# Substitutions in a nanobody against a Paenibacillus GIY-YIG domain-containing protein

The surface covered by this nanobody lay where a β-strand meets a helix in a GIY-YIG domain-containing protein from Paenibacillus. It offered exposed backbone, hydrophobic side chains and several charged groups.

Target sequence: MEKSKRKELAYNYAHSHRPMGVYRIVNTRNDKAFVGSSLNLDGVWNKHKFMLDIGNHDNKALQADWKEYGEKAFVFEILEQIKPEEDFVAEVSELAKYRKLLPDMENKWLEQLSPYGDRGYLKKK

Starting nanobody: QLQLVESGGGLVQAGGSMRLSCAASRNILYMEVGWHRQAPGKQRELVAKILGLSASYADSVKGRFTISRDNTKNTVYLQMNSLKVEDTAVYYCAATDPKDGRTYWGQGTQVTVSS

This is the structural model for those sequences.
């Protein structure tokens, strides 16, 4: 196997086996939720925590409650996930279809959970 | 209108296992589904719940009970292991639509744990 093909196969295998999907972050002190989606569910919570810890999270309501209640008040929950089929080697173009699918999945959860106002940290557009 | 039908209850000896099923008449993927139980003379209590892939449990059943779902069958399960006499109760399946808070209940299934 050529060196560049071997690197590509290893990348595609690792990337194609990463769970992706829809999640929520729940403040257990007031039941407010943040709902989002990610191509990498394994890393998205750590990314949120890092931005919240340095005080630079884009969601200002969530940032304020993080500061007030602390990290231990919050839980991360996976709502729905997709794993690519094991038989396919994921290329960049195959990743693009999942990138389009995730917003539709997220929107269905947004409709059901309504994480706005007193119920959560998101704003309706 | 959503119908929930519990099954799998009955008599079991202490230390035994039992699996309850809650079959739904339509897709419940986006609903919060829980198992509640009511022992004689006691208030109904939440035992386990699941929303999406995320489950939580009452302290009295953690490590012994597992809630799970099969969305292709519109069914939620409660696997009960290491059963104790105090687990004796009528077990109810409930599904709550998070959009409006409306809760649908099954008829209940009796679980009796004998010593």
């Amino acid at each position: 196997m050529e060196k560049s093909k071997r690197k590509e196969l290893a990348y595609n295998y690792a990337h194609s086996h990463r769970p992706m999907g829809v999640y929520r972050i729940v403040n257990t002190r007031n039941d407010k939720a943040f709902v989002g989606s990610s191509l990498n569910l394994d890393g998205v919570w750590n990314k949120h925590k890092f931005m919240l810890d340095i005080g630079n999270h884009d969601n200002k309501a969530l940032q304020a409650d993080w500061k007030e209640y602390g990290e231990k008040a919050f839980v991360f929950e996976i709502l729905e996930q997709i794993k690519p089929e094991e038989d396919f080697v994921a290329e960049v173009s195959e990743l693009a279809k999942y990138r389009k699918l995730l917003p539709d999945m997220e929107n269905k959860w947004l409709e059901q959970l309504s994480p706005y106002g007193d119920r959560g940290y998101l704003k309706k557009k | 209108q959503l119908q929930l039908v519990e099954s799998g209850g009955g008599l079991v000896q202490a230390g035994g296992s039992m699996r309850l099923s809650c079959a739904a008449s339509r897709n419940i993927l986006y609903m919060e589904v829980g198992w509640h139980r009511q022992a004689p003379g006691k208030q109904r209590e939440l035992v386990a719940k699941i929303l999406g892939l995320s489950a939580s449990y009452a302290d009295s059943v953690k490590g012994r009970f597992t809630i799970s779902r099969d969305n292709t069958k519109n069914t939620v399960y409660l696997q009960m292991n290491s059963l104790k006499v105090e687990d004796t109760a009528v077990y109810y399946c409930a599904a709550t639509d998070p959009k409006d808070g409306r809760t649908y209940w099954g008829q209940g299934t009796q679980v009796t744990v004998s010593s």

All structures and binding outcomes here were computed, and none was measured. Residues are numbered sequentially along each chain, without an antibody numbering scheme.

In the starting model, the binder's CDR1 residue Tyr30 rested on target helix residues Lys108, Trp109 and Gln112. In CDR2, Leu51 touched the target's Leu79 and Trp109, while Leu53 and Ser54 paired with the strand backbone. In CDR3, Pro98 and Lys99 lay against target Gln112. Each mutant was made from, and compared with, the current lead, initially this design.

## Tyr30Ile and Lys99Arg

Predicted affinity with Tyr30Ile and Lys99Arg was severely compromised. No reliable pose emerged to show what became of the binder's helix contacts. Isoleucine lacks tyrosine's broad aromatic face, a plausible cost, but this mutant could not separate the two substitutions. Neither was kept.

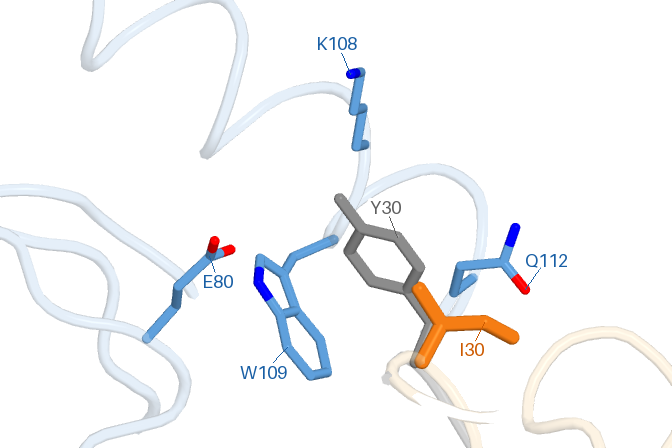
Tyr30Ile overlaid on the earlier pose, with the old side chain gray, the new one orange, and target Glu80, Lys108, Trp109 and Gln112 blue. The close-ups each come from a single predicted structure, whose polar contacts are dashed; the description keeps to bonds found in a majority of the models.

## Asp97Pro

With Asp97Pro, the binder was expected to hold the target much as before. In CDR3, Asp97 had only grazed target Gln112, and proline made no lasting contact. Neighbouring Pro98 lost its contact with target Leu113 and its hydrogen bond to Arg119, apparently at little cost. The current lead stayed.

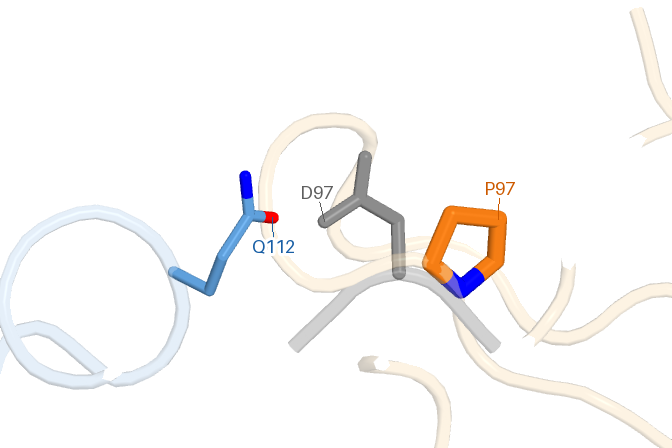
Asp97Pro beside target Gln112.

## Tyr30Gly and Leu53Phe

The computed call for Tyr30Gly with Leu53Phe was that binding went sharply down. The mutant could not be placed with confidence. Glycine removed the ring that had lain on the target helix, while phenylalanine added bulk where leucine had fitted against target Ile78, Glu80 and Gln81. Either could have been responsible, and both were dropped.

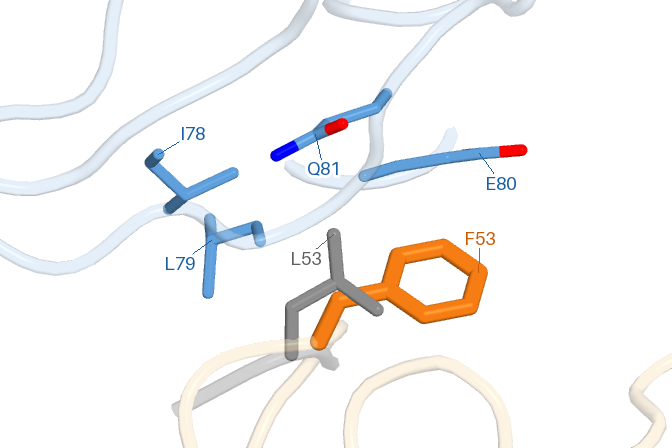
Leu53Phe with target Ile78, Leu79, Glu80 and Gln81.

## Pro98Glu

Incorporating Pro98Glu was predicted to leave affinity about the same. Proline had nestled against target Gln112 and Leu113, with a backbone hydrogen bond to Arg119, whereas glutamate merely brushed Gln112 and Arg119. A new hydrogen bond from binder Asp97 to target Gln112 may have compensated. The substitution was not retained.

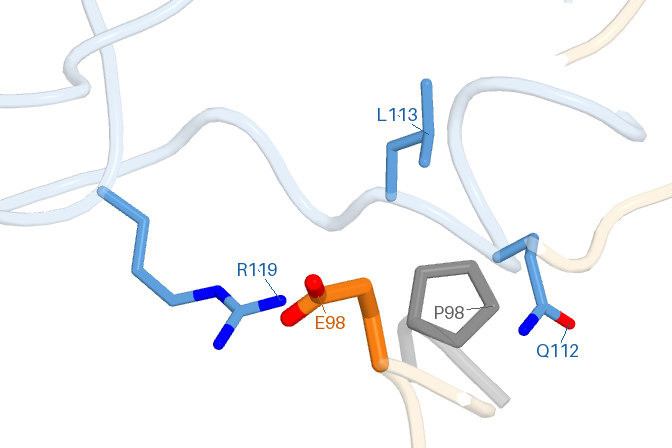
Pro98Glu with target Gln112, Leu113 and Arg119.

## Leu53Ser and Lys99Arg

Modelled affinity for Leu53Ser with Lys99Arg was heavily compromised, and the pair was discarded. No dependable binding geometry was found. Small, polar serine may have been unable to replace leucine's packing along the target strand, although arginine, replacing a lysine that had contacted target Gln112, could also have contributed.

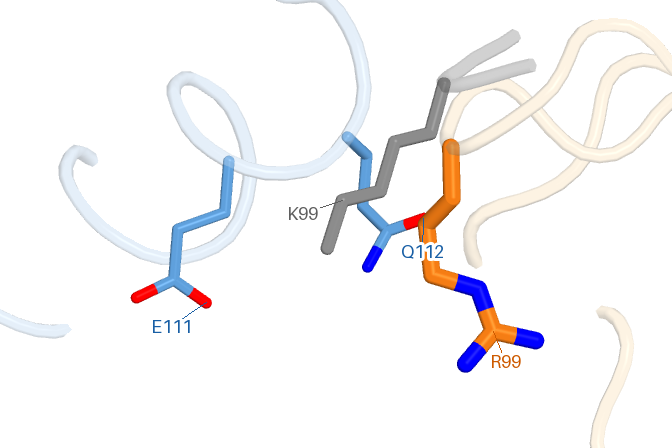
Lys99Arg superimposed on the earlier pose, near target Glu111 and Gln112.

## Ser54Tyr

With Ser54Tyr, the binder was predicted to bind more avidly. Serine had touched target Glu77 and formed a backbone hydrogen bond with Ile78. Tyrosine kept the Glu77 contact and reached target Val75. Its larger surface probably outweighed the loss of the backbone bonds from binder positions 53 and 54 to Ile78. This mutant became the current lead.

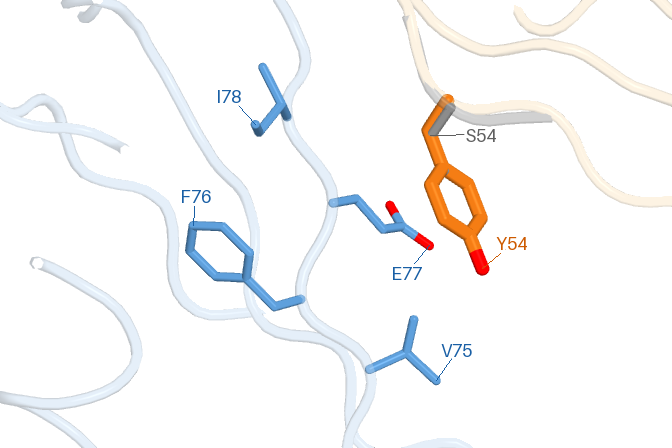
Ser54Tyr with target Val75, Phe76, Glu77 and Ile78.

## Leu51Trp

For Leu51Trp, the prediction was that binding fell steeply. Leucine had bridged the target's strand and helix by touching Leu79 and Trp109. The much larger indole may not have fitted between them, though there was no trustworthy pose to confirm a clash. Leucine stayed.

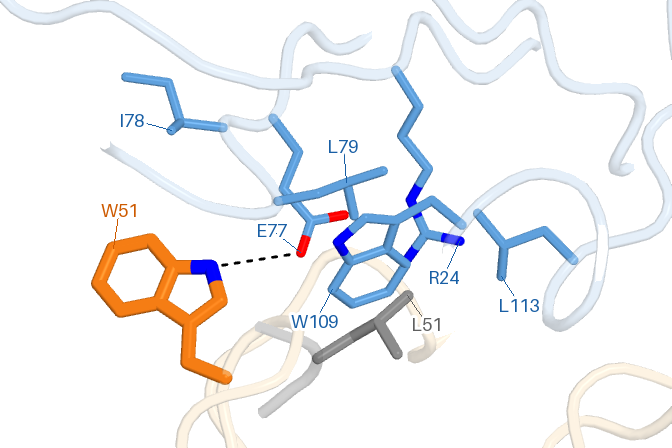
Leu51Trp among target Arg24, Glu77, Ile78, Leu79, Trp109 and Leu113.

## Leu29Lys

Introducing Leu29Lys boosted predicted affinity. This CDR1 leucine had made only glancing contact with target Glu80 and Trp109. Lysine formed a salt bridge with Glu80, suggesting that a long, positively charged side chain better suited this acidic spot. Binder Leu53 also regained its backbone hydrogen bond with target Ile78. Leu29Lys joined Ser54Tyr in the current lead.

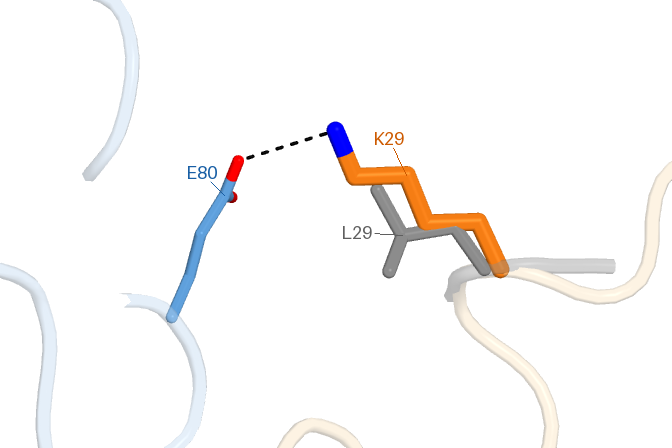
Leu29Lys beside target Glu80.

## Met31Phe and Leu53Ile

Computed affinity for Met31Phe with Leu53Ile was improved, and both were carried forward. Neither methionine nor phenylalanine at CDR1 position 31 touched the target consistently. Ile53 preserved leucine's packing against target Ile78 and Gln81 and its backbone bond with Leu79, but gave up the Ile78 hydrogen bond and the packing against Leu79 and Glu80.

Binder Tyr54 also lost contact with target Val75, and binder Lys99 lost its backbone bond with Gln112. The contacts therefore did not explain the gain, and neither substitution could be credited alone.

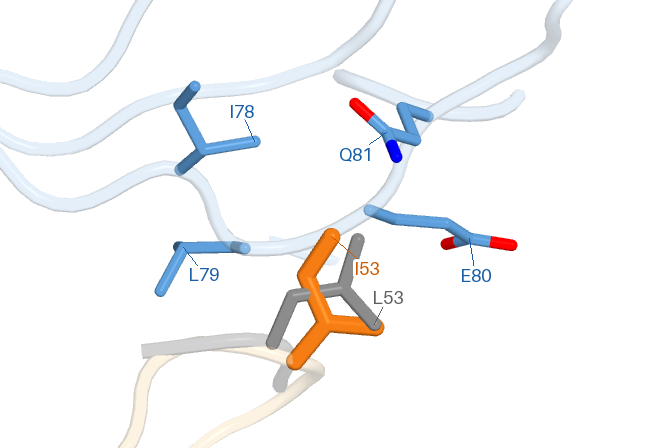
Leu53Ile with target Ile78, Leu79, Glu80 and Gln81.

## Lys99Arg

With Lys99Arg alone, the binder was expected to bind about as before, and lysine was retained. Both long, positive side chains leaned on target Gln112. This suggested that Tyr30Ile and Leu53Ser had driven the earlier losses when paired with Lys99Arg, although those mutants came from a different lead.

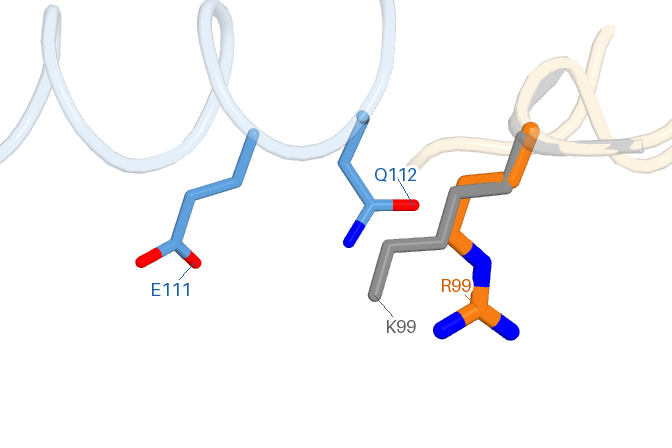
Lys99Arg beside target Glu111 and Gln112.

## Tyr30Ala

The modelled verdict on Tyr30Ala was that binding dropped greatly. Alanine left only a methyl group where the ring had met target Lys108, Trp109 and Gln112, and no convincing complex was obtained. As a single substitution, it tied the loss to position 30, probably through missing packing against the helix. Tyrosine stayed.

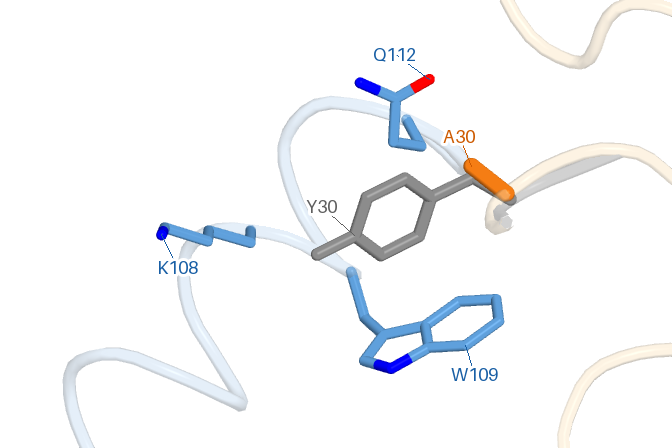
Tyr30Ala overlaid on the earlier pose, with target Lys108, Trp109 and Gln112.

## Pro98Glu in the updated lead

Incorporating Pro98Glu this time reduced predicted affinity. Glutamate kept the contact with target Leu113 and the backbone hydrogen bond to Arg119, and even added a salt bridge to Arg119, but lost the packing against Gln112. The charge pair may not have repaid the loss of proline's shape and rigidity in this lead. Since the same substitution had been neutral earlier, its cost seemed to depend on the surrounding sequence. Proline was kept.

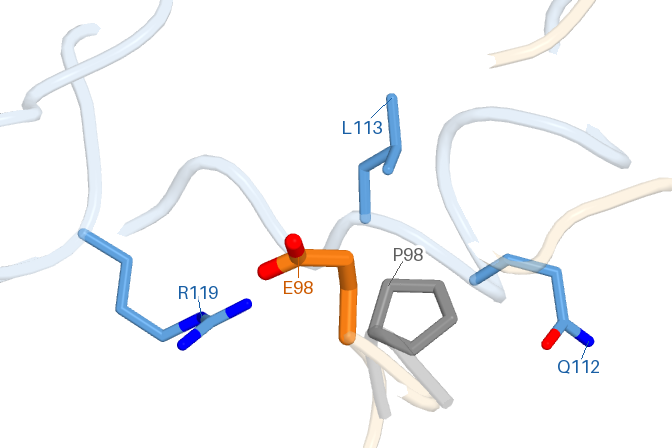
Pro98Glu near target Gln112, Leu113 and Arg119.

## Tyr54Lys

Predicted affinity for Tyr54Lys was compromised, so the current lead stood. Lysine still lay against target Glu77 but formed no salt bridge with it. It also lacked the backbone hydrogen bond to target Ile78, which Tyr54 had by then acquired. Placing opposite charges close together was evidently not enough.

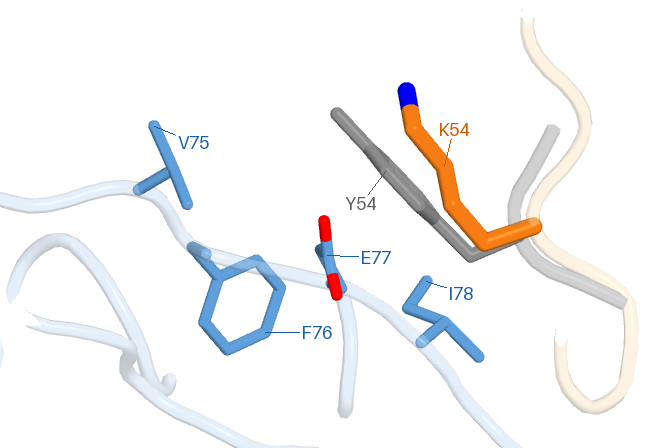
Tyr54Lys with target Val75, Phe76, Glu77 and Ile78.

## Tyr54Ser

With Tyr54Ser, a return to the starting residue, the binder was predicted to bind less avidly. Serine maintained the contact with target Glu77 and the backbone pairing with Ile78, and added a hydrogen bond to that residue's backbone. The contacts alone did not explain the decline, but it agreed with the earlier hint that the ring's surface mattered. Tyrosine remained.

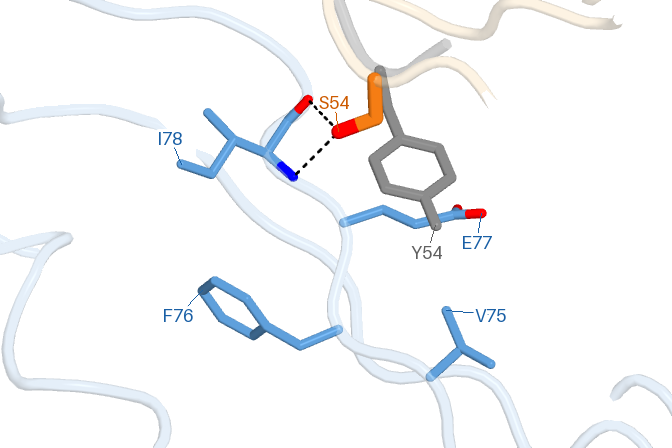
Tyr54Ser with target Val75, Phe76, Glu77 and Ile78.

## Leu51Lys

The computed call for Leu51Lys was that binding went far down, and the mutant was set aside. Its position on the target was uncertain. Lysine would have brought a charge against the hydrophobic target residues Leu79 and Trp109. Together with Leu51Trp, this suggested a need for both nonpolar character and moderate size.

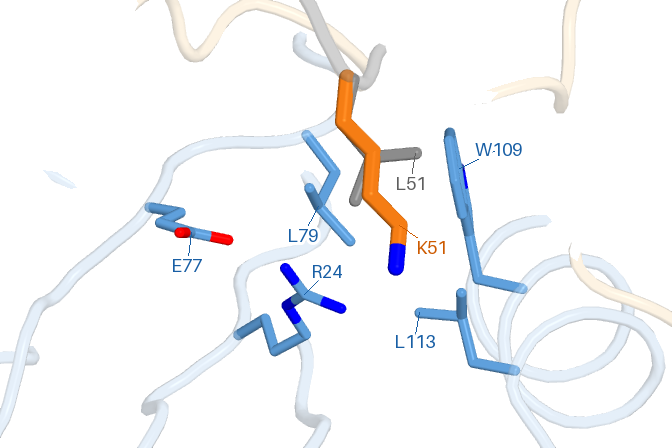
Leu51Lys superimposed on the earlier pose, among target Arg24, Glu77, Leu79, Trp109 and Leu113.

## Tyr30Val and Gly52Ser

Incorporating Tyr30Val and Gly52Ser was predicted to reduce affinity drastically, and neither was adopted. No credible pose emerged. Valine probably could not cover the target helix as tyrosine had. In CDR2, Gly52 had skimmed target Leu79 and Trp109, so serine might have crowded that spot, but its effect was not isolated.

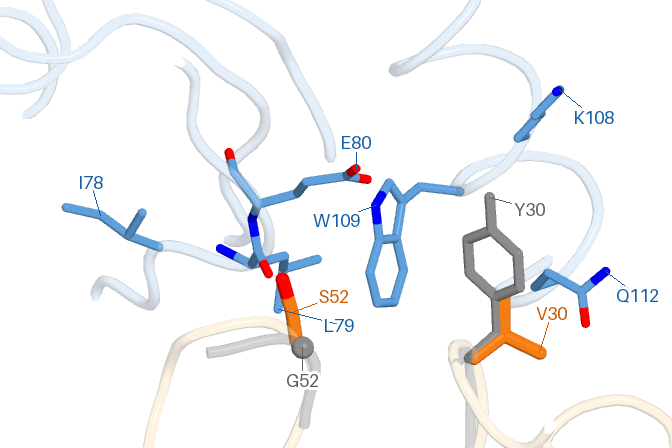
Tyr30Val and Gly52Ser overlaid on the earlier pose, with target Ile78, Leu79, Glu80, Lys108, Trp109 and Gln112.

## The resulting design

The best design combined Leu29Lys, Met31Phe, Leu53Ile and Ser54Tyr. Its predicted binding was far better than that of the starting nanobody, and its interface was modelled with confidence.

Final sequence: QLQLVESGGGLVQAGGSMRLSCAASRNIKYFEVGWHRQAPGKQRELVAKILGIYASYADSVKGRFTISRDNTKNTVYLQMNSLKVEDTAVYYCAATDPKDGRTYWGQGTQVTVSS

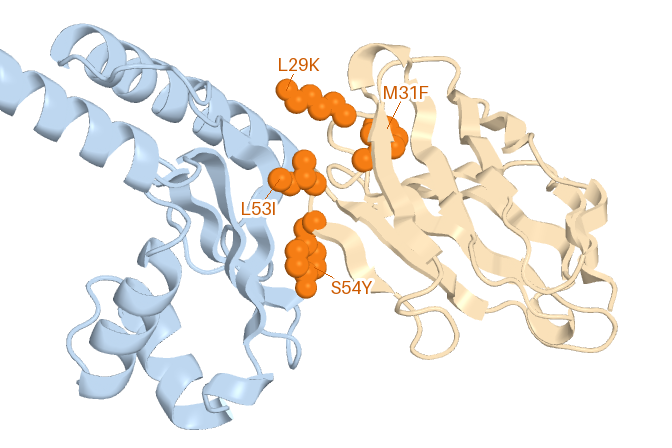
The whole final complex, with the target pale blue, the binder pale orange and the side chains that differ from the start as orange spheres.

## What this target wanted from a binder

The predictions favored a hydrophobic core built around target Trp109, with the binder's aromatic Tyr30 on the helix and its medium-sized, nonpolar Leu51 bridging to Leu79. Along the target strand, they favored backbone pairing with Ile78 and Leu79, supported by an aliphatic side chain at binder position 53 and tyrosine at 54. Ile53 was favored together with Phe31, leaving their separate roles unresolved.

Around that core, the models preferred lysine at binder position 29, opposite target Glu80. Proline at binder position 98 matched or outperformed glutamate, while position 99 accepted lysine or arginine.

The predictions argued against shrinking binder residue 30, putting bulk or positive charge at 51, or replacing the ring at 54 with serine or lysine. Serine or phenylalanine at 53 and serine at 52 remained suspect, having appeared only in double mutants. Added hydrogen bonds and salt bridges did not reliably improve predicted binding when they came at the expense of a well-fitted side chain.